# Fitting a nanobody to a PqqD family protein

The site on this PqqD family protein from Archangiaceae posed a mixed chemical problem. Its strands and helices displayed hydrophobic side chains right beside aspartates and arginines, so a binder had to cover greasy surface while accommodating charges and exposed backbone.

Target sequence: MSFRAESIPRRREGSDGQRFGADFVVMEPEGRMLRGLNDTAARIWELSDGKRTARDIAGVVALEYGVDVERVLGDSLRLLEQLAGHGLLDAVEVLR

Starting nanobody sequence: QVQLQESGGGLVQPGGSLRLSCAASGRTFSDKTVSWFRQAPGKEREFVATAFRTPGYTFYADSVQGRFTVSRDNAKNTVYLQMNSLKPEDTAVYYCAIWQPGEFIDPYEYWGQGTQVTVSS

In silico complex, binder last:
Amino acid sequence: MSFRAESIPRRREGSDGQRFGADFVVMEPEGRMLRGLNDTAARIWELSDGKRTARDIAGVVALEYGVDVERVLGDSLRLLEQLAGHGLLDAVEVLR
Amino acid sequence: QVQLQESGGGLVQPGGSLRLSCAASGRTFSDKTVSWFRQAPGKEREFVATAFRTPGYTFYADSVQGRFTVSRDNAKNTVYLQMNSLKPEDTAVYYCAIWQPGEFIDPYEYWGQGTQVTVSS
């Protein structure tokens, strides 16, 4: 499953993300695996609301963290593919 | 390199209790997040409980909340899973795993061999 800058990622319905001390964790609704995300990954996951393109998400993150937007876009696309592979994103949004 | 060994499994009647241990050798894991998983025959592996690296933080699957307690003894380099009010549905092989830092998502890099828990009347 490939994401592009124009893709509109959306967290899978019933998935959950929570912070526990220094760890941000997400779980799919089936409860099979708990996944720890670093701070940047956590932010991208939070912004994957089905209303923003991957490019929009990268722009927000790049501004918040003071880093190069093209690098953040690349990182975002790789992360979105990993999240989808773990069943944490809505598969319908990948087709757009 | 880290080696993990689960122990404490066995046969128990419904309503009974067991305490599982996950002991690490080679390196301390006192500052590591450790999770318990289980896999019943013919089913996919599922999350059970986590003892987070930040002291005092734990998290449990809904199916075990209130019955299972995870804890850690850093002096013994061991994490425990206390299982109370056991049900036949808890029958499974139980595994522990250590989280490692990843690029975005922390992988479960080291896994134990598993210990069998059987709850049968």

All structures and binding effects described here were computed, and none was measured. Numbering is sequential along each chain rather than following an antibody scheme. Every substitution was made in the nanobody, and each design was built on and compared with the current lead, initially the starting sequence.

## The CDR3 contacts and their neighbors

With T54K/F104H/Y108R, predicted affinity fell sharply. Originally, T54 in CDR2 had hydrogen-bonded to the backbone of target A22. In CDR3, F104 had rested against the helix bearing target D75, R78 and L79, and Y108 had covered target M33. The variant gave no reliable pose, and the loss could not be assigned to one substitution.

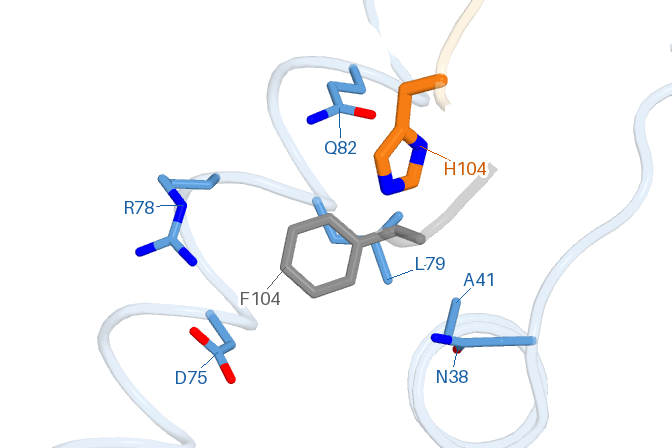
F104H overlaid on the earlier pose near target N38, D75, R78 and L79, with the old side chain gray, the new one orange and target residues blue. In every panel, a dashed line is a polar contact in that particular model; some don't hold up in repeat predictions, and the text doesn't count them.

D106Y left predicted affinity essentially unchanged and was not kept. The tyrosine removed a negative charge near target D23, retained the backbone hydrogen bond to G36, and lay against G36, L37 and N38. Extra surface contact evidently did not guarantee a gain.

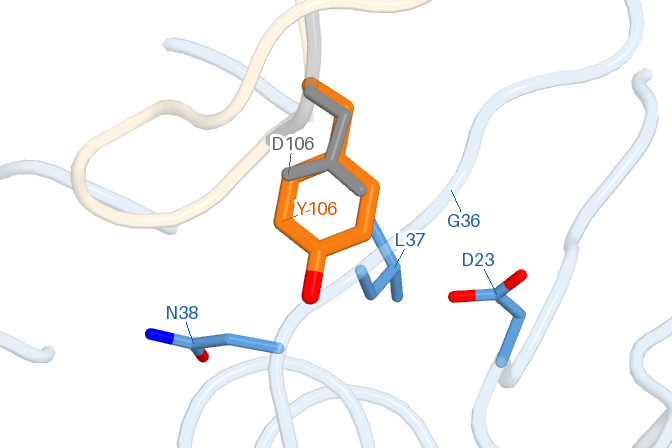
D106Y beside target D23, G36, L37 and N38.

F59V/F104R was computed to be unfavorable. F59 in CDR2 had spanned target F20, M27 and L34, whereas the shorter valine reached only F20. R104 lost the helix packing and the backbone hydrogen bond to target N38, and the neighboring salt bridge from binder E103 to target R78 disappeared. Either substitution could have been responsible.

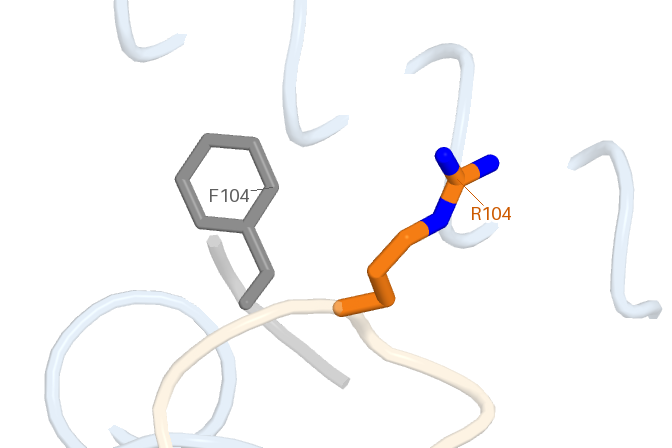
F104R with the old binder overlaid on the new pose, where no target residue is close enough to be drawn.

## Around target D23

For T33Y/Y57A/T58L, the modelled interface deteriorated severely. T33 in CDR1 had hydrogen-bonded to target D23, while in CDR2 Y57 had covered target F20 and G21, and T58 had only grazed F20. No dependable pose emerged. Crowding near D23 and the missing Y57 ring were both possible causes.

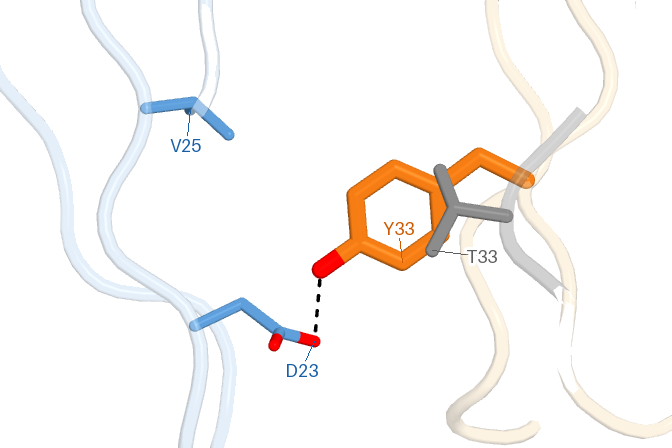
T33Y next to target D23 and V25.

T33N was expected to enhance affinity and became the current lead. Like threonine, asparagine hydrogen-bonded to target D23. Its amide may have met the carboxylate at a better distance or angle, but the contacts did not explain the gain, and binder T54 even lost its bond to target A22.

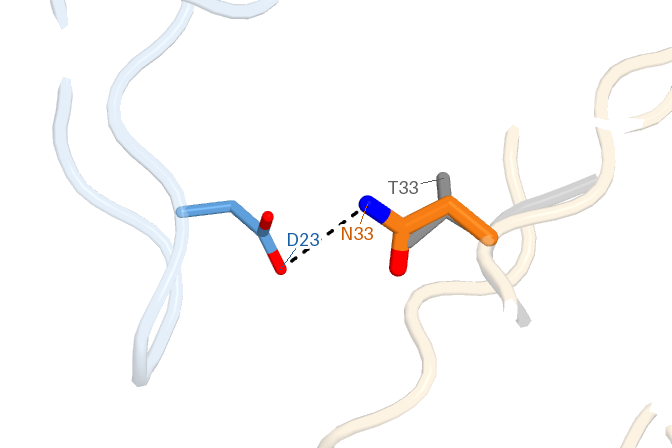
T33N beside target D23.

N33S/T58W/F104H made the modelled interaction much weaker. Serine preserved the hydrogen bond to target D23, and W58 remained at the margin of F20. The more polar H104, however, gave up the helix packing and the N38 backbone bond, and binder E103 again lost target R78. That made position 104 a suspect, although it was not tested alone here.

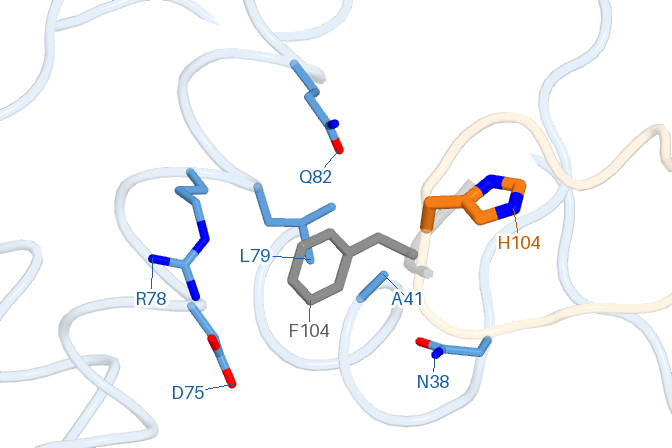
F104H among target N38, D75, R78, L79 and Q82.

## The strand face and the helix patch

Predicted affinity dropped steeply with F52L. The CDR2 phenylalanine had lain across target F20, D23 and V25, and leucine kept F20 and V25 but no longer reached D23. The framework salt bridge from binder E44 to target R32 also vanished, suggesting that the smaller side chain altered how the whole nanobody sat.

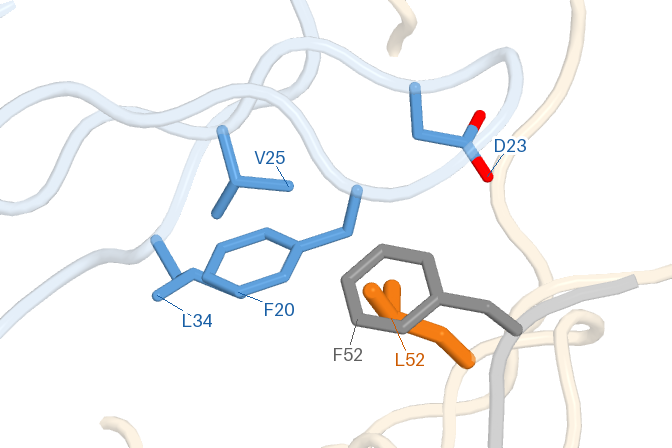
F52L against target F20, D23, V25 and L34.

F52Q, too, was expected to reduce affinity greatly. Glutamine formed hydrogen bonds to target D23 and the F20 backbone but lost the packing on V25. Those polar bonds apparently could not replace a flat hydrophobic ring.

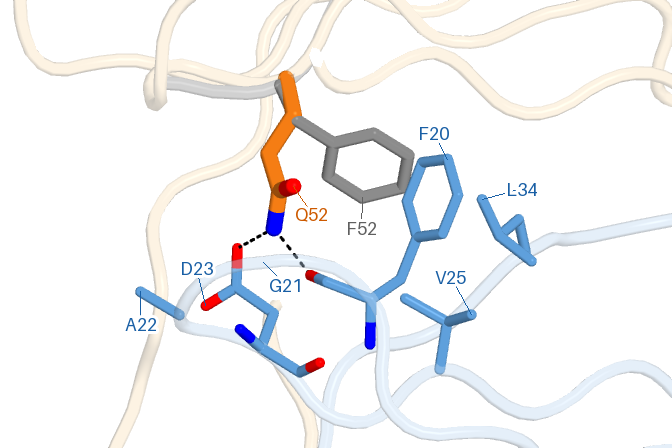
F52Q near target F20, G21, A22, D23 and V25.

F52Y was computed to be strongly unfavorable. Tyrosine touched the same target residues as phenylalanine, F20, D23 and V25, so the contacts offered little explanation. The added hydroxyl may have lacked room or been buried without a partner.

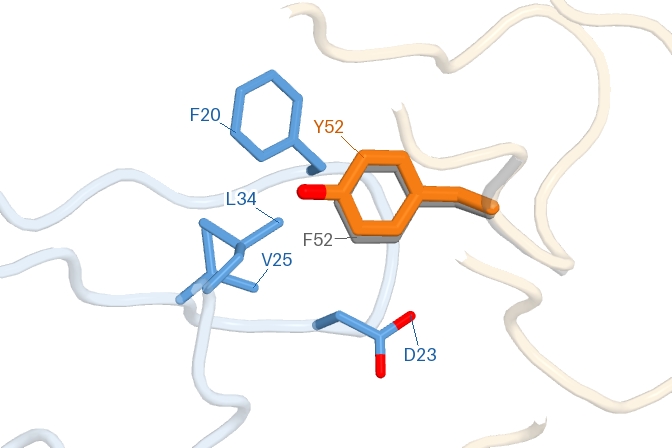
F52Y alongside target F20, D23, V25 and L34.

Over in CDR3, F104I weakened the modelled interaction. Isoleucine touched target Q82 in place of D75, R78 and L79, and the N38 backbone bond was lost. Binder I105 also came away from target L79. This isolated substitution suggested that hydrophobicity was not sufficient and that the ring's shape helped seat the loop.

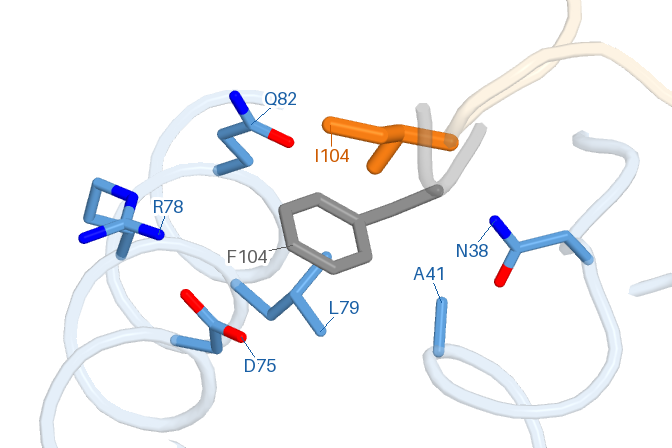
F104I near target N38, D75, R78, L79 and Q82.

F52G/Y108T brought a large fall in predicted affinity. Glycine removed the ring over target F20 and V25, while threonine replaced a tyrosine that had packed against target M33 and L34 and bonded to the L34 backbone. No reliable pose was found. Given the other changes at position 52, glycine alone might have been enough.

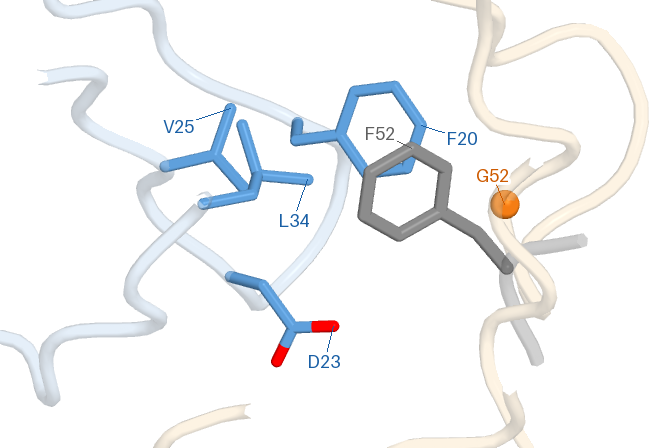
F52G facing target F20, D23, V25 and L34.

With F59R/W99M, predicted affinity rose, and this design became the current lead. R59 kept the phenylalanine's contacts with target F20 and L34 and added a salt bridge to D16. Arginine plausibly suited this spot because its aliphatic stem could pack while its charged tip reached the acid. In CDR3, M99 retained target L34 but gave up the tryptophan's contacts with V25 and G36, and binder T54 regained its bond to target A22. The two substitutions were never separated, so neither could take sole credit.

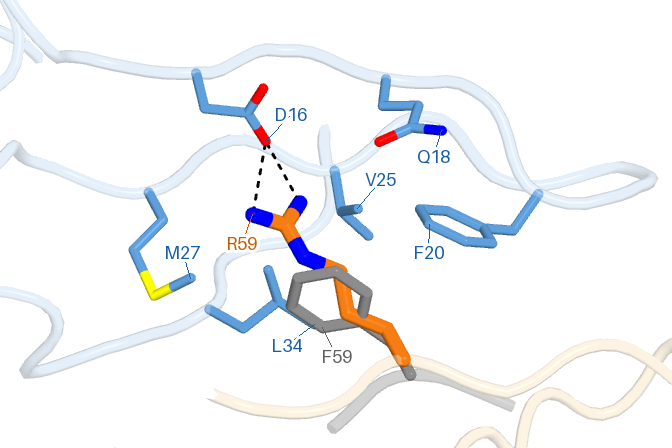
F59R with target D16, Q18, F20 and L34.

The modelled interface deteriorated with T54I/Y57A/T58F. I54 still touched target G21 but had no hydroxyl for the A22 backbone. A57 kept target F20 and lost G21, while F58 merely brushed F20. Together these changes probably loosened CDR2's hold on the target loop, despite a new hydrogen bond from binder R59 to target Q18.

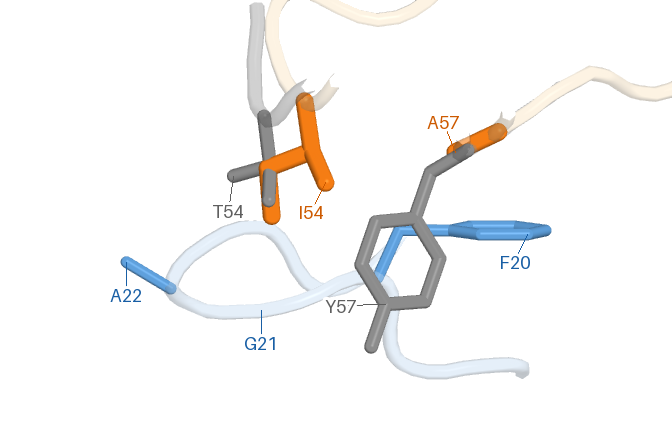
T54I and Y57A beside target F20, G21 and A22.

F52W made the modelled interaction far weaker. Tryptophan added target L34 to the existing contacts with F20, D23 and V25, but binder T54 lost both G21 and A22, and framework F47 lost a backbone bond to target G31. The larger ring seemed to gain contact by displacing its neighbors.

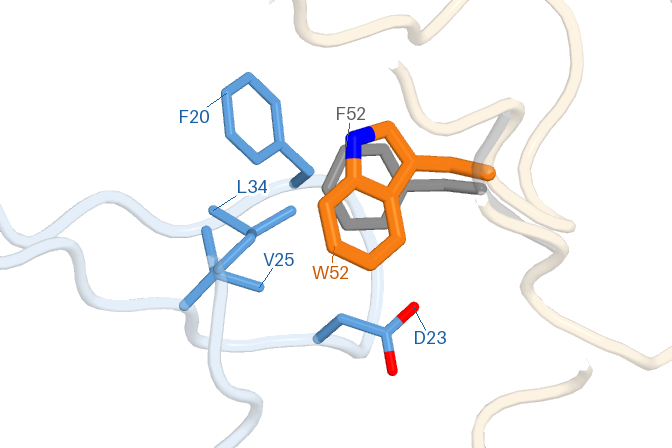
F52W against target F20, D23, V25 and L34.

F52L/F104L was expected to reduce affinity markedly. Of the old ring's target partners, L52 retained only F20. L104 preserved the backbone bond to target N38 and touched A41 and L79, but lost D75 and R78. Since F52L had already caused a large predicted loss alone, the effect of L104 remained uncertain.

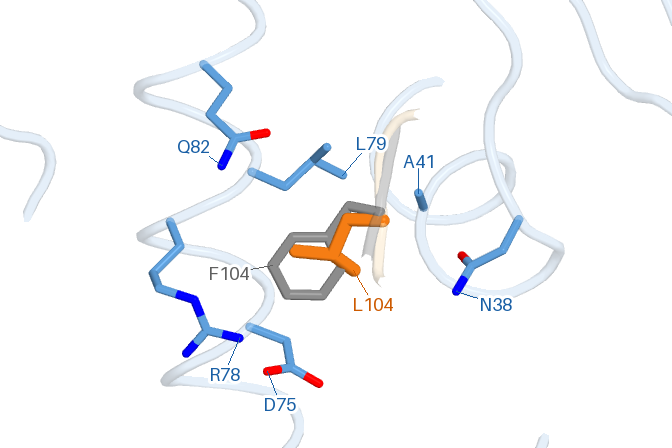
F104L near target N38, A41, D75, R78 and L79.

## The backbone at target G36

For K32E/D106S/P107E, the modelled interface improved, and the design became the current lead. S106 kept the backbone pairing with target G36, added another hydrogen bond to that residue's backbone, and removed the like charge near D23. Binder I105 also reached target H86. Binder positions 32 and 107 made no steady contact before or after, though they could have acted through charge or loop shape. Serine offered the most visible explanation but was not isolated, and the neutral D106Y result suggested that removing the charge was not enough.

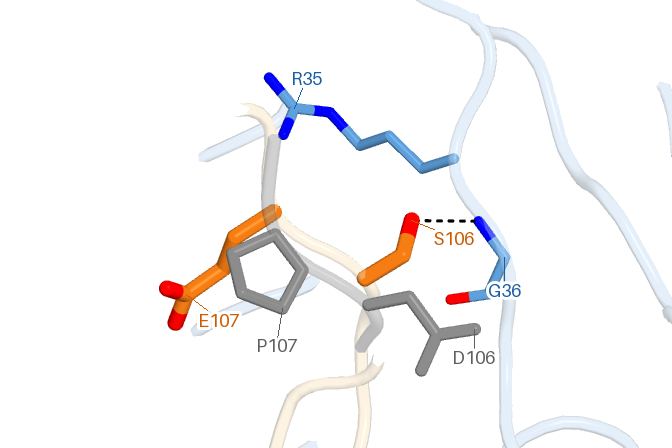
D106S and P107E near target R35 and G36.

## What the target favored

The best design overall carried K32E/T33N/F59R/W99M/D106S/P107E, and its predicted affinity was far above that of the starting nanobody.

Final sequence: QVQLQESGGGLVQPGGSLRLSCAASGRTFSDENVSWFRQAPGKEREFVATAFRTPGYTRYADSVQGRFTVSRDNAKNTVYLQMNSLKPEDTAVYYCAIMQPGEFISEYEYWGQGTQVTVSS

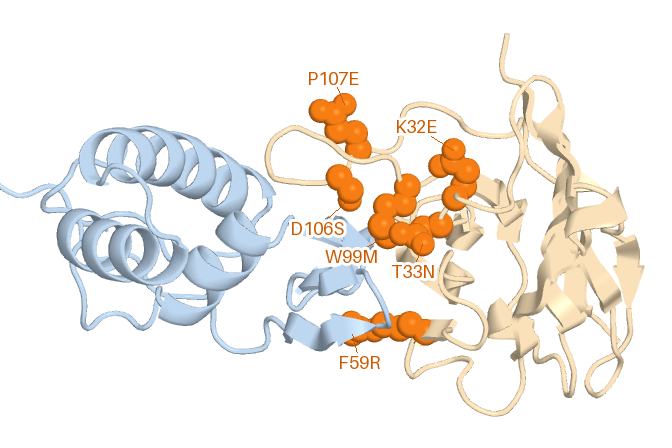
The final complex, with the target pale blue, the binder pale orange and side chains that differ from the start shown as orange spheres.

The predictions favored phenylalanine at binder position 52, over target F20, D23 and V25, and at 104, against the helix at D75, R78 and L79. Position 52 was especially strict, since smaller, larger and more polar replacements each carried a heavy computed penalty. The best model also retained hydrophobic packing from binder I105 against the helix, and from binder F37, F47 and Y108 around target M27, M33 and L34.

Around that core, the predictions favored well-placed polar groups: asparagine at binder position 33 for target D23, with binder R53, E44 and E103 forming salt bridges to target D23, R32 and R78, respectively. Arginine at 59, facing target D16, with methionine at 99, and a small hydroxyl at 106, beside target G36, were supported only within their combinations. The changes to avoid, on this computed evidence, were replacing F52 or F104 and, less certainly, stripping away T54, Y57 or Y108, even when a replacement offered new contacts.